The target is the phage head closure protein from the Rhizobium/Agrobacterium group.

Target sequence: MNGFTIPDPGEMQARLTLQALLEEPDGQGGLLGNFADVARLWGRVELKAVALSELAGAERAVTTCHVTVYYRDDLAAGQRLLWRDRQLAIRAVLEPDAARRFLLLVCEEESR

Starting binder: SSEKYLEKLFEKVKEKSEEKVEKVLKKIKGPNFKQGYAGEFLIKRLLKAKSLKSFRDALKFILNLDDDEVNEELLKKILEEIEKQ

Co-folded model of the target and the binder:
Amino acid sequence: MNGFTIPDPGEMQARLTLQALLEEPDGQGGLLGNFADVARLWGRVELKAVALSELAGAERAVTTCHVTVYYRDDLAAGQRLLWRDRQLAIRAVLEPDAARRFLLLVCEEESR
Amino acid sequence: SSEKYLEKLFEKVKEKSEEKVEKVLKKIKGPNFKQGYAGEFLIKRLLKAKSLKSFRDALKFILNLDDDEVNEELLKKILEEIEKQ
């Protein structure tokens, strides 16, 4: 049981901005990476878990979110979503059923 | 007000086939319209909506619009195109 439920329209009320990493030459033989806005989305954001993890010797809270959006073919791991003032890193893009109506985005947000 | 035109559109759309509604919405959205499998699902939700709120939400999702973009000007434009069908 994967726990996915088909969202009602009233549940699809999160307004999200999709960002992709753009890498450009820095003029010195290296690359600069910046996230750029590429699309807006409506979706359902569900908080799933908060876990403590250690990063660079410091304890950090990592929040796992499931973001359900209508099906589209331009989403990938490595992109991120802005939702309100939060940055949600997309770790996986899953099809919750075979009907290609929705995508389930497994996202993480790390906080201090 | 936008609610007045939303009510008119809600009633008018029920007189039209799914194909005609899709054609109008593709025209309004322009060349970046990508309906795919989700689009067909959303058009069906639009046509089967039982309330103005669910109708408005479906329209908003199909056209990928912010709430304030579902406004009087847009609704009048859609209504005009629907009435041509």

Nothing here is measured in a lab: every structure and every outcome is a computed prediction.

## Trial 1: K53V and D67Y

The way I see it, K53V with D67Y is a predicted loss for binding against the starting design, our first baseline. Binder position 53 makes no steady contact before or after. The binder's loop residue D67 rests against target W42, a contact the tyrosine gives up, and a backbone hydrogen bond from binder A38 to target R100 also goes. Either loss may contribute.

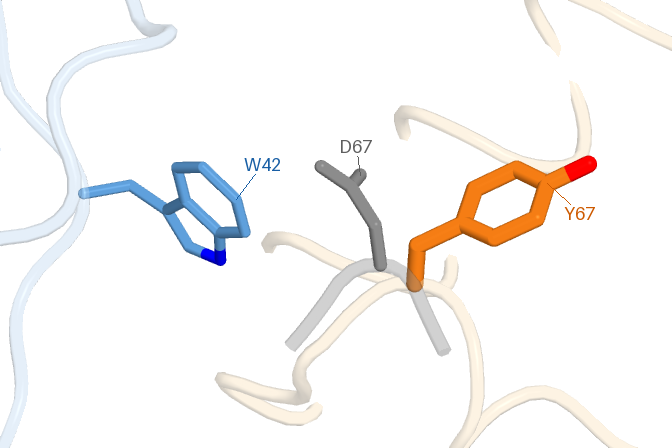
D67Y beside target W42, with the old side chain gray, the new one orange and the target's residues blue. These views use one predicted model apiece and draw its polar contacts as dashes; some don't hold up in repeat predictions, and the text doesn't count them.

## Trial 2: L42V and F61Y

Computed against the baseline, L42V with F61Y is strongly negative for binding. Binder V42 still meets target Y70. In helix 4, Y61 keeps the phenylalanine's contacts with target P9, M12, W42 and Y70 and adds hydrogen bonds, but binder A38 loses its hold on target R100 and R101. Extra hydrogen bonds do not guarantee a better interface.

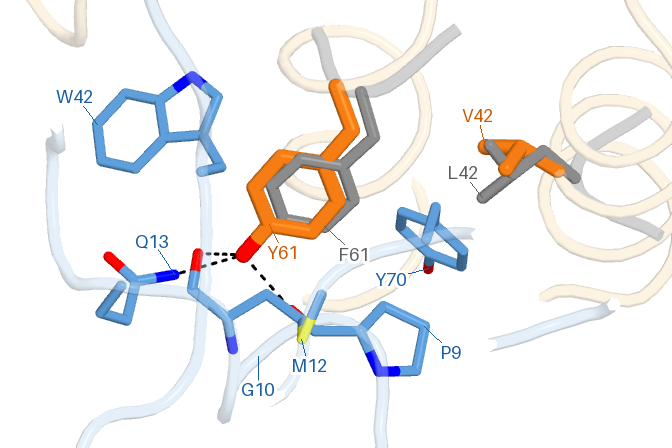
F61Y and L42V among target P9, M12, Q13, W42 and Y70.

## Trial 3: Y37D

Y37D is predicted to be a roughly neutral change. This binder loop position lies against target R100 as either tyrosine or aspartate, so the ring seems dispensable. The new negative charge forms no salt bridge with the arginine, and the baseline keeps Y37.

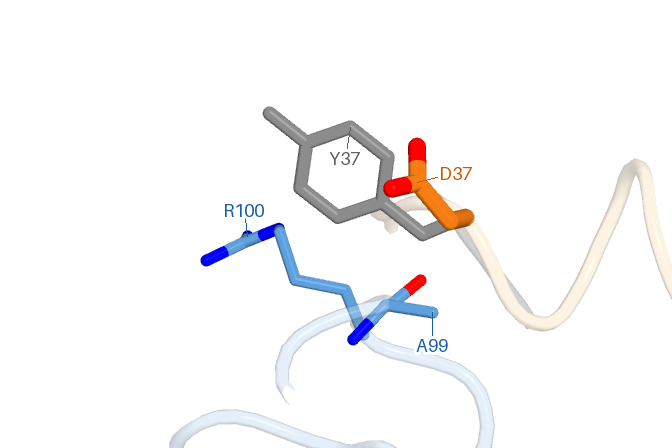
Y37D next to target A99 and R100.

## Trial 4: E19D and R45M

Where E19D and R45M are made, the binder's predicted affinity climbs. Position 19, in helix 2, has no steady target contact. In helix 3, R45 touches target P9 and hydrogen-bonds to Y70 and the P7 backbone, whereas methionine simply nestles against P9 and Y70. A flexible nonpolar chain plausibly suits those two rings better than a charge, though neither replacement is tested alone. Both enter the baseline.

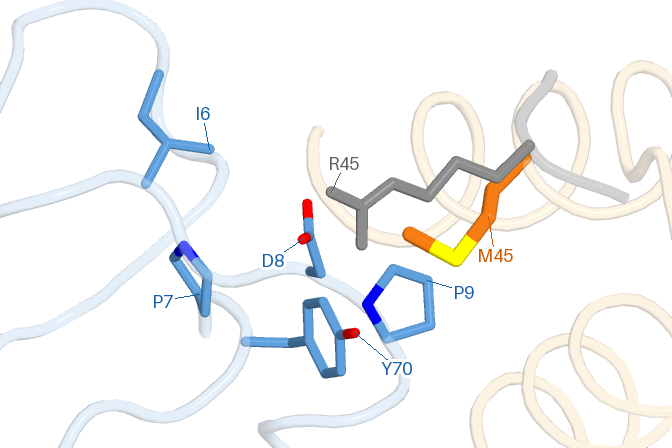
R45M with target I6, P7, D8, P9 and Y70.

## Trial 5: F61M and D66Y

I read F61M with D66Y as a large predicted loss for binding. The binder can no longer be placed reliably, so its new contacts are unknown. The pair removes both the ring nested among target P9, M12, W42 and Y70 and the charge that forms salt bridges with target R15 and R40. Either could be responsible.

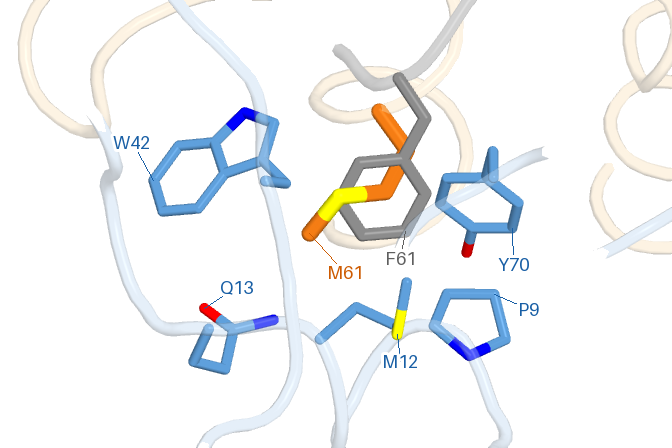
F61M at the site formed by target P9, M12, Q13, W42 and Y70.

## Trial 6: F41Y

Compared with the baseline, the computed outcome of F41Y is positive for binding. Both rings reach from binder helix 3 to target Y70, R101 and F102. Tyrosine preserves the aromatic shape and adds a hydroxyl, but no new contact appears to explain the gain. Y41 is carried forward.

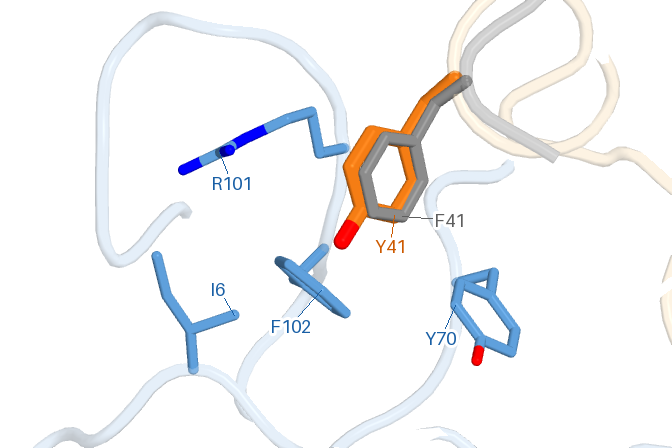
F41Y against target I6, Y70, R101 and F102.

## Trial 7: F61W

F61W is expected to give a much worse binder. Tryptophan keeps the same target neighbours and adds a hydrogen bond to the backbone of target M12. Meanwhile, binder M45 parts from target Y70, and binder D67 from target W42. The larger ring may not fit without disturbing its surroundings.

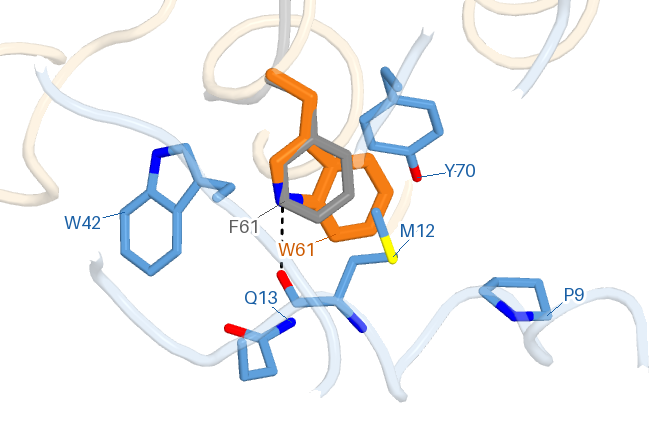
F61W among target P9, M12, Q13, W42 and Y70.

## Trial 8: L42M and D66Y

With L42M and D66Y, modelled affinity falls sharply. No dependable arrangement of the complex emerges. In the baseline, binder L42 leans on target Y70, and binder D66 pairs with target R15 and R40. Tyrosine cannot supply that charge, but this trial cannot divide the damage between the two replacements.

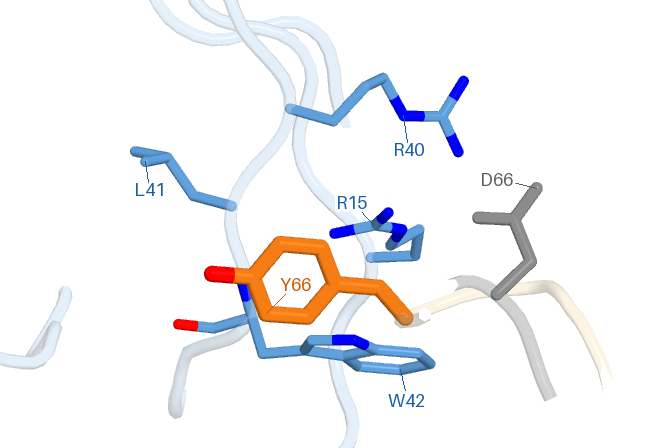
D66Y, with the variant laid onto the earlier design's pose, near target R15, R40, L41 and W42.

## Trial 9: N64M and L65V

As I see it, N64M with L65V is a large loss for predicted binding. The binder's loop residue N64 hydrogen-bonds to target R15 and the R40 backbone, while methionine only grazes that region. V65 preserves the backbone hydrogen bond to target W42. Suspicion falls on the missing amide, which can both donate and accept hydrogen bonds.

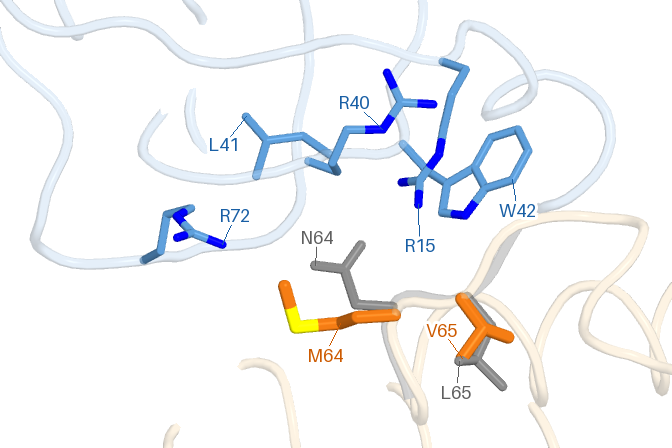
N64M and L65V beside target R15, R40, W42 and R72.

## Trial 10: Y41I and M45A

Y41I with M45A computes as strongly negative against the baseline. Isoleucine keeps target R101 and F102 but loses Y70, and alanine loses Y70 and hardly reaches P9. Other binder contacts with target Y71, Q13 and W42 go too. Shrinking both side chains probably leaves helix 3 too little surface to lay against the target.

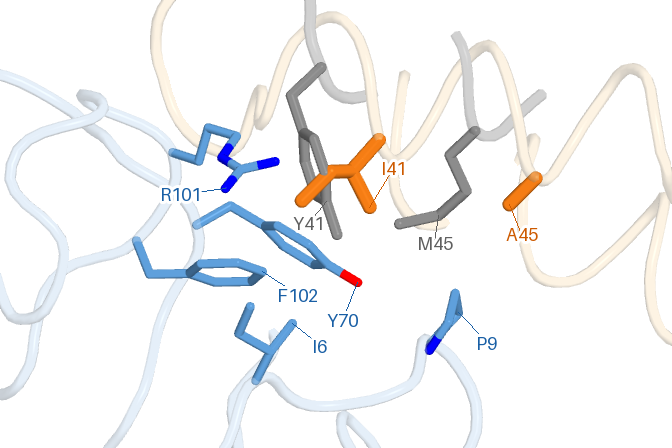
Y41I and M45A facing target P9, Y70, R101 and F102.

## Trial 11: D57L and D66Y

The prediction marks D57L with D66Y as a far worse binder. In helix 4, leucine settles against target P9, which D57 only brushes. Binder Y66 lies along target R15 and R40 and hydrogen-bonds to R40, but both salt bridges vanish. Every pair containing D66Y so far fares badly, which suggests, without isolating it, that the charge matters.

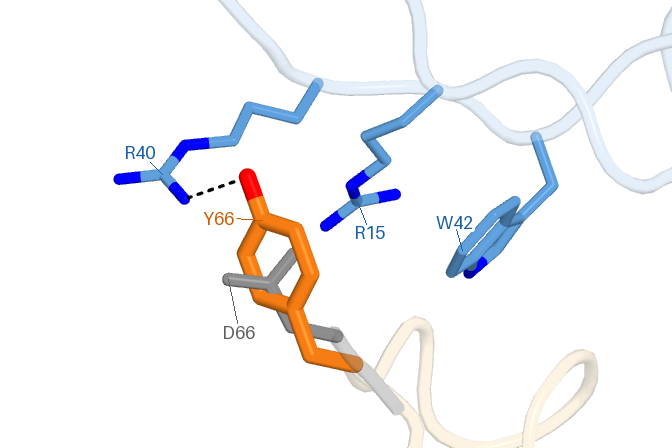
D66Y with target R15, R40 and W42.

## Trial 12: M45W

Where M45W is made, predicted affinity drops steeply. Methionine spans target P9 and Y70, whereas tryptophan meets only P9, and binder D67 comes away from target W42. A nonpolar side chain is apparently not enough here: the rigid double ring may be too bulky for a space that a flexible chain can follow.

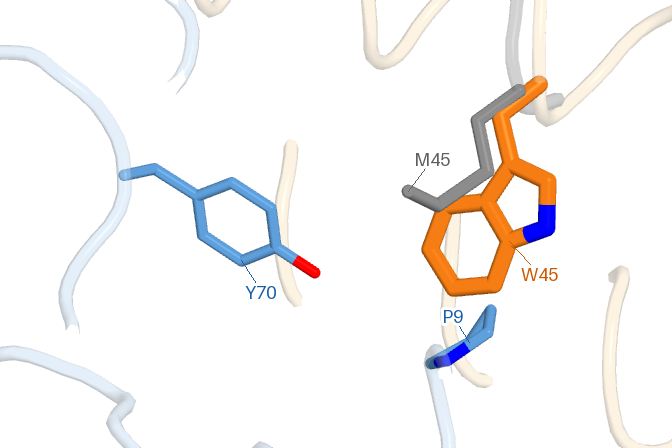
M45W beside target P9 and Y70.

## Trial 13: K34R and L42W

I take K34R with L42W as a large predicted loss for binding. In a binder loop, K34 only skims target D74, while R34 reaches target Y70 and sits near the like charge of R72. Binder position 42 trades target Y70 for P9, the whole binder shifts, and its Y41 loses target Y70 and R101. Crowding and charge repulsion are both plausible causes.

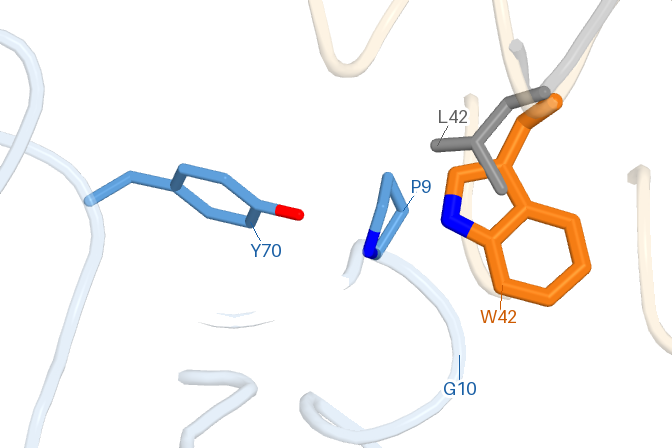
L42W, with the old binder laid onto the new pose, near target P9, G10 and Y70.

## Trial 14: L65V

Computed against the baseline, L65V is flat for binding and is not kept. This binder residue hydrogen-bonds to target W42 through its backbone, which valine offers just as leucine does. The result points to N64M as the likely source of the loss in trial 9.

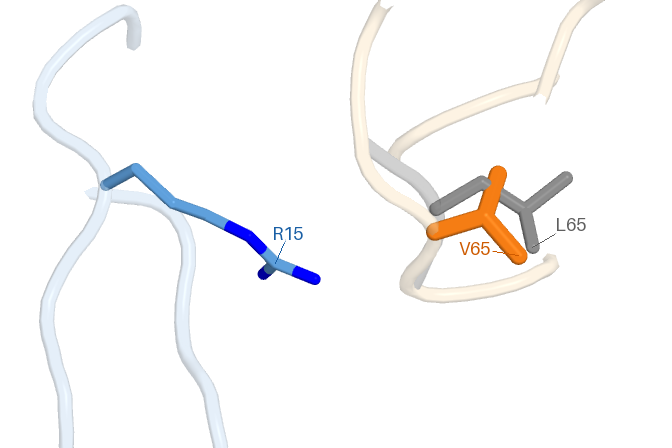
L65V shown with target R15.

## Trial 15: K53Y and F61K

K53Y with F61K is modelled as a worse binder. Position 53 gives up a faint touch on target Q13. K61 hydrogen-bonds to the backbone of target P9 and M12 but no longer packs against P9, and binder M45, K60 and D67 each lose a contact. Placing a charge among largely nonpolar neighbours may cost more than the new bonds repay.

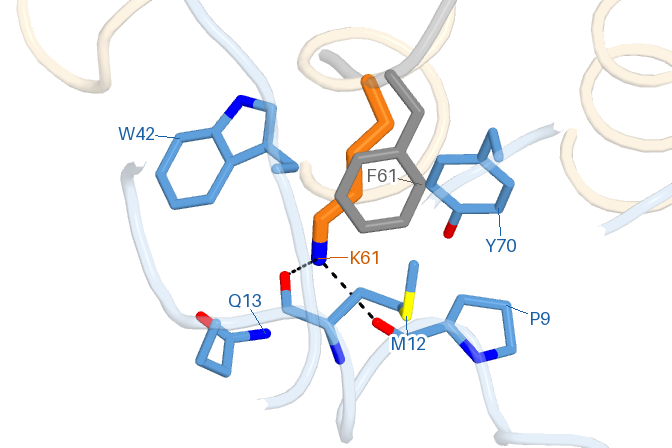
F61K among target P9, M12, Q13, W42 and Y70.

## Trial 16: M45L and K60E

Once M45L and K60E are made, expected affinity plunges. The binder's placement is too uncertain to read contacts from. In the baseline, binder K60 hydrogen-bonds to target Q13 and lies along W42; glutamate is shorter and oppositely charged. Leucine introduces a branch where M45 meets target P9 and Y70. Either replacement could spoil the fit.

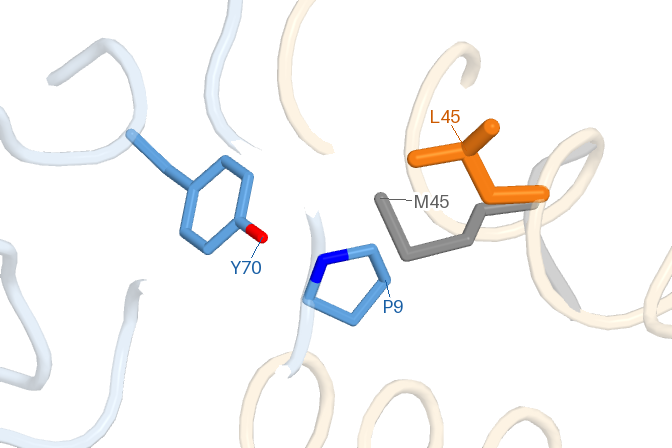
M45L, with the variant laid onto the earlier design's pose, beside target P9 and Y70.

## Trial 17: L42M

To my eye, L42M is a large predicted loss for binding. Methionine still touches target Y70, yet binder K60 loses its hydrogen bond to target Q13, and binder D67 leaves target W42. Leucine's branched shape may help seat the binder. Notice that trial 8 now says little about D66Y, since L42M is damaging alone.

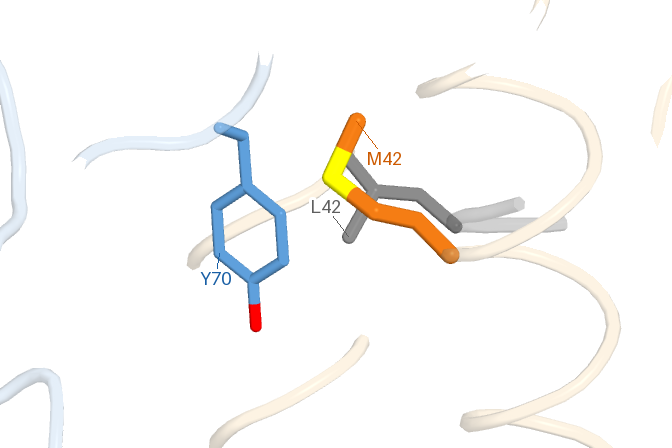
L42M against target Y70.

## Trial 18: Y37F and F61N

Against the baseline, the computed outcome of Y37F with F61N is positive for binding. Binder Y37 only grazes target Y71 by this stage, whereas F37 rests on target R100 and shares a backbone hydrogen bond with it. N61 gives up packing against target M12 and W42, keeps P9 and Y70, and hydrogen-bonds to Y70 and the M12 backbone.

Elsewhere, binder Y41 gains target I6 and a hydrogen bond to the P7 backbone, and binder D57 settles onto target P9, although binder A38, M45 and D67 each lose a contact. A small neutral amide may satisfy the target's polar groups while letting the binder sit closer to the loop around P7. Neither replacement can take sole credit, and both join the baseline.

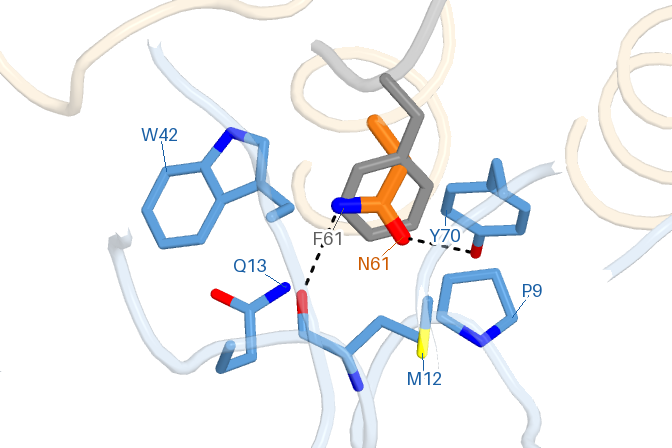
F61N among target P9, M12, Q13, W42 and Y70.

## Trial 19: Y41F and N61Q

Y41F with N61Q is, by prediction, about neutral. F41 keeps the ring's contacts but loses the hydrogen bond to target P7. Q61 retains the asparagine's hydrogen bonds, adds one to the backbone of target P9 and reaches target W42. A loss and a gain may be cancelling, and the baseline stands.

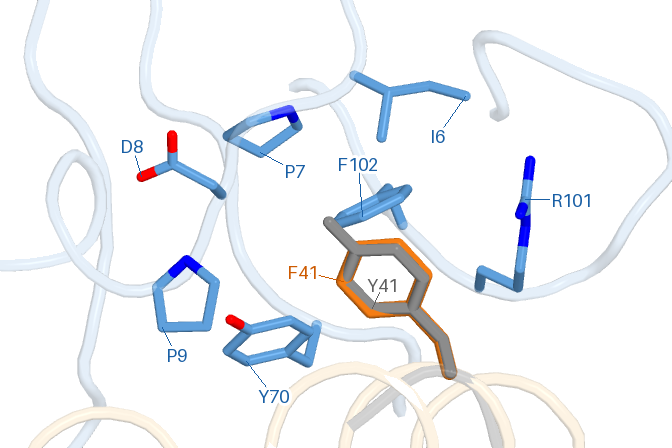
Y41F with target I6, P7, Y70, R101 and F102.

## The resulting design

The best design comes from trial 18. It carries E19D, Y37F, F41Y, R45M and F61N, and is predicted to bind far better than the start, with a confidently modelled interface.

Final binder: SSEKYLEKLFEKVKEKSEDKVEKVLKKIKGPNFKQGFAGEYLIKMLLKAKSLKSFRDALKNILNLDDDEVNEELLKKILEEIEKQ

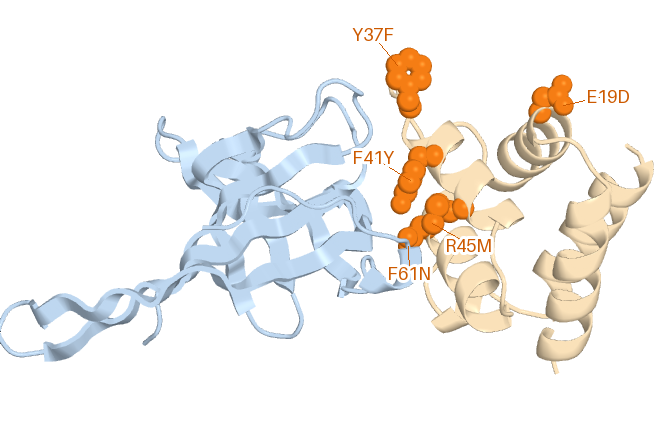
The whole final complex, with the target pale blue, the binder pale orange and the side chains that differ from the start as orange spheres.

The predictions favor a binder whose helix 3 covers target P9, Y70, R101 and F102 with closely fitted side chains. That means an aromatic ring at 41, preferably tyrosine, leucine at 42 and a flexible nonpolar methionine at 45, alongside the untested A38. Position 37, beside target R100, appears more tolerant.

In helix 4, they favor a neutral amide at 61 that hydrogen-bonds to target Y70 and the M12 backbone, though this is seen only in company with F37. Lysine at 60, bonded to target Q13, looks worth keeping. In the following loop, target R15 and R40 appear to want the hydrogen bonds of binder N64 and the negative charge of D66, while position 65 works through its backbone and accepts leucine or valine.

The predictions argue against tryptophan at 45 or 61 and even the modest change to methionine at 42. On the weaker evidence of paired replacements, they also discourage tryptophan or valine at 42, shrinking 41 and 45 together, tyrosine, methionine or lysine at 61, reversing the charge at 60, and removing the amide at 64 or the charge at 66.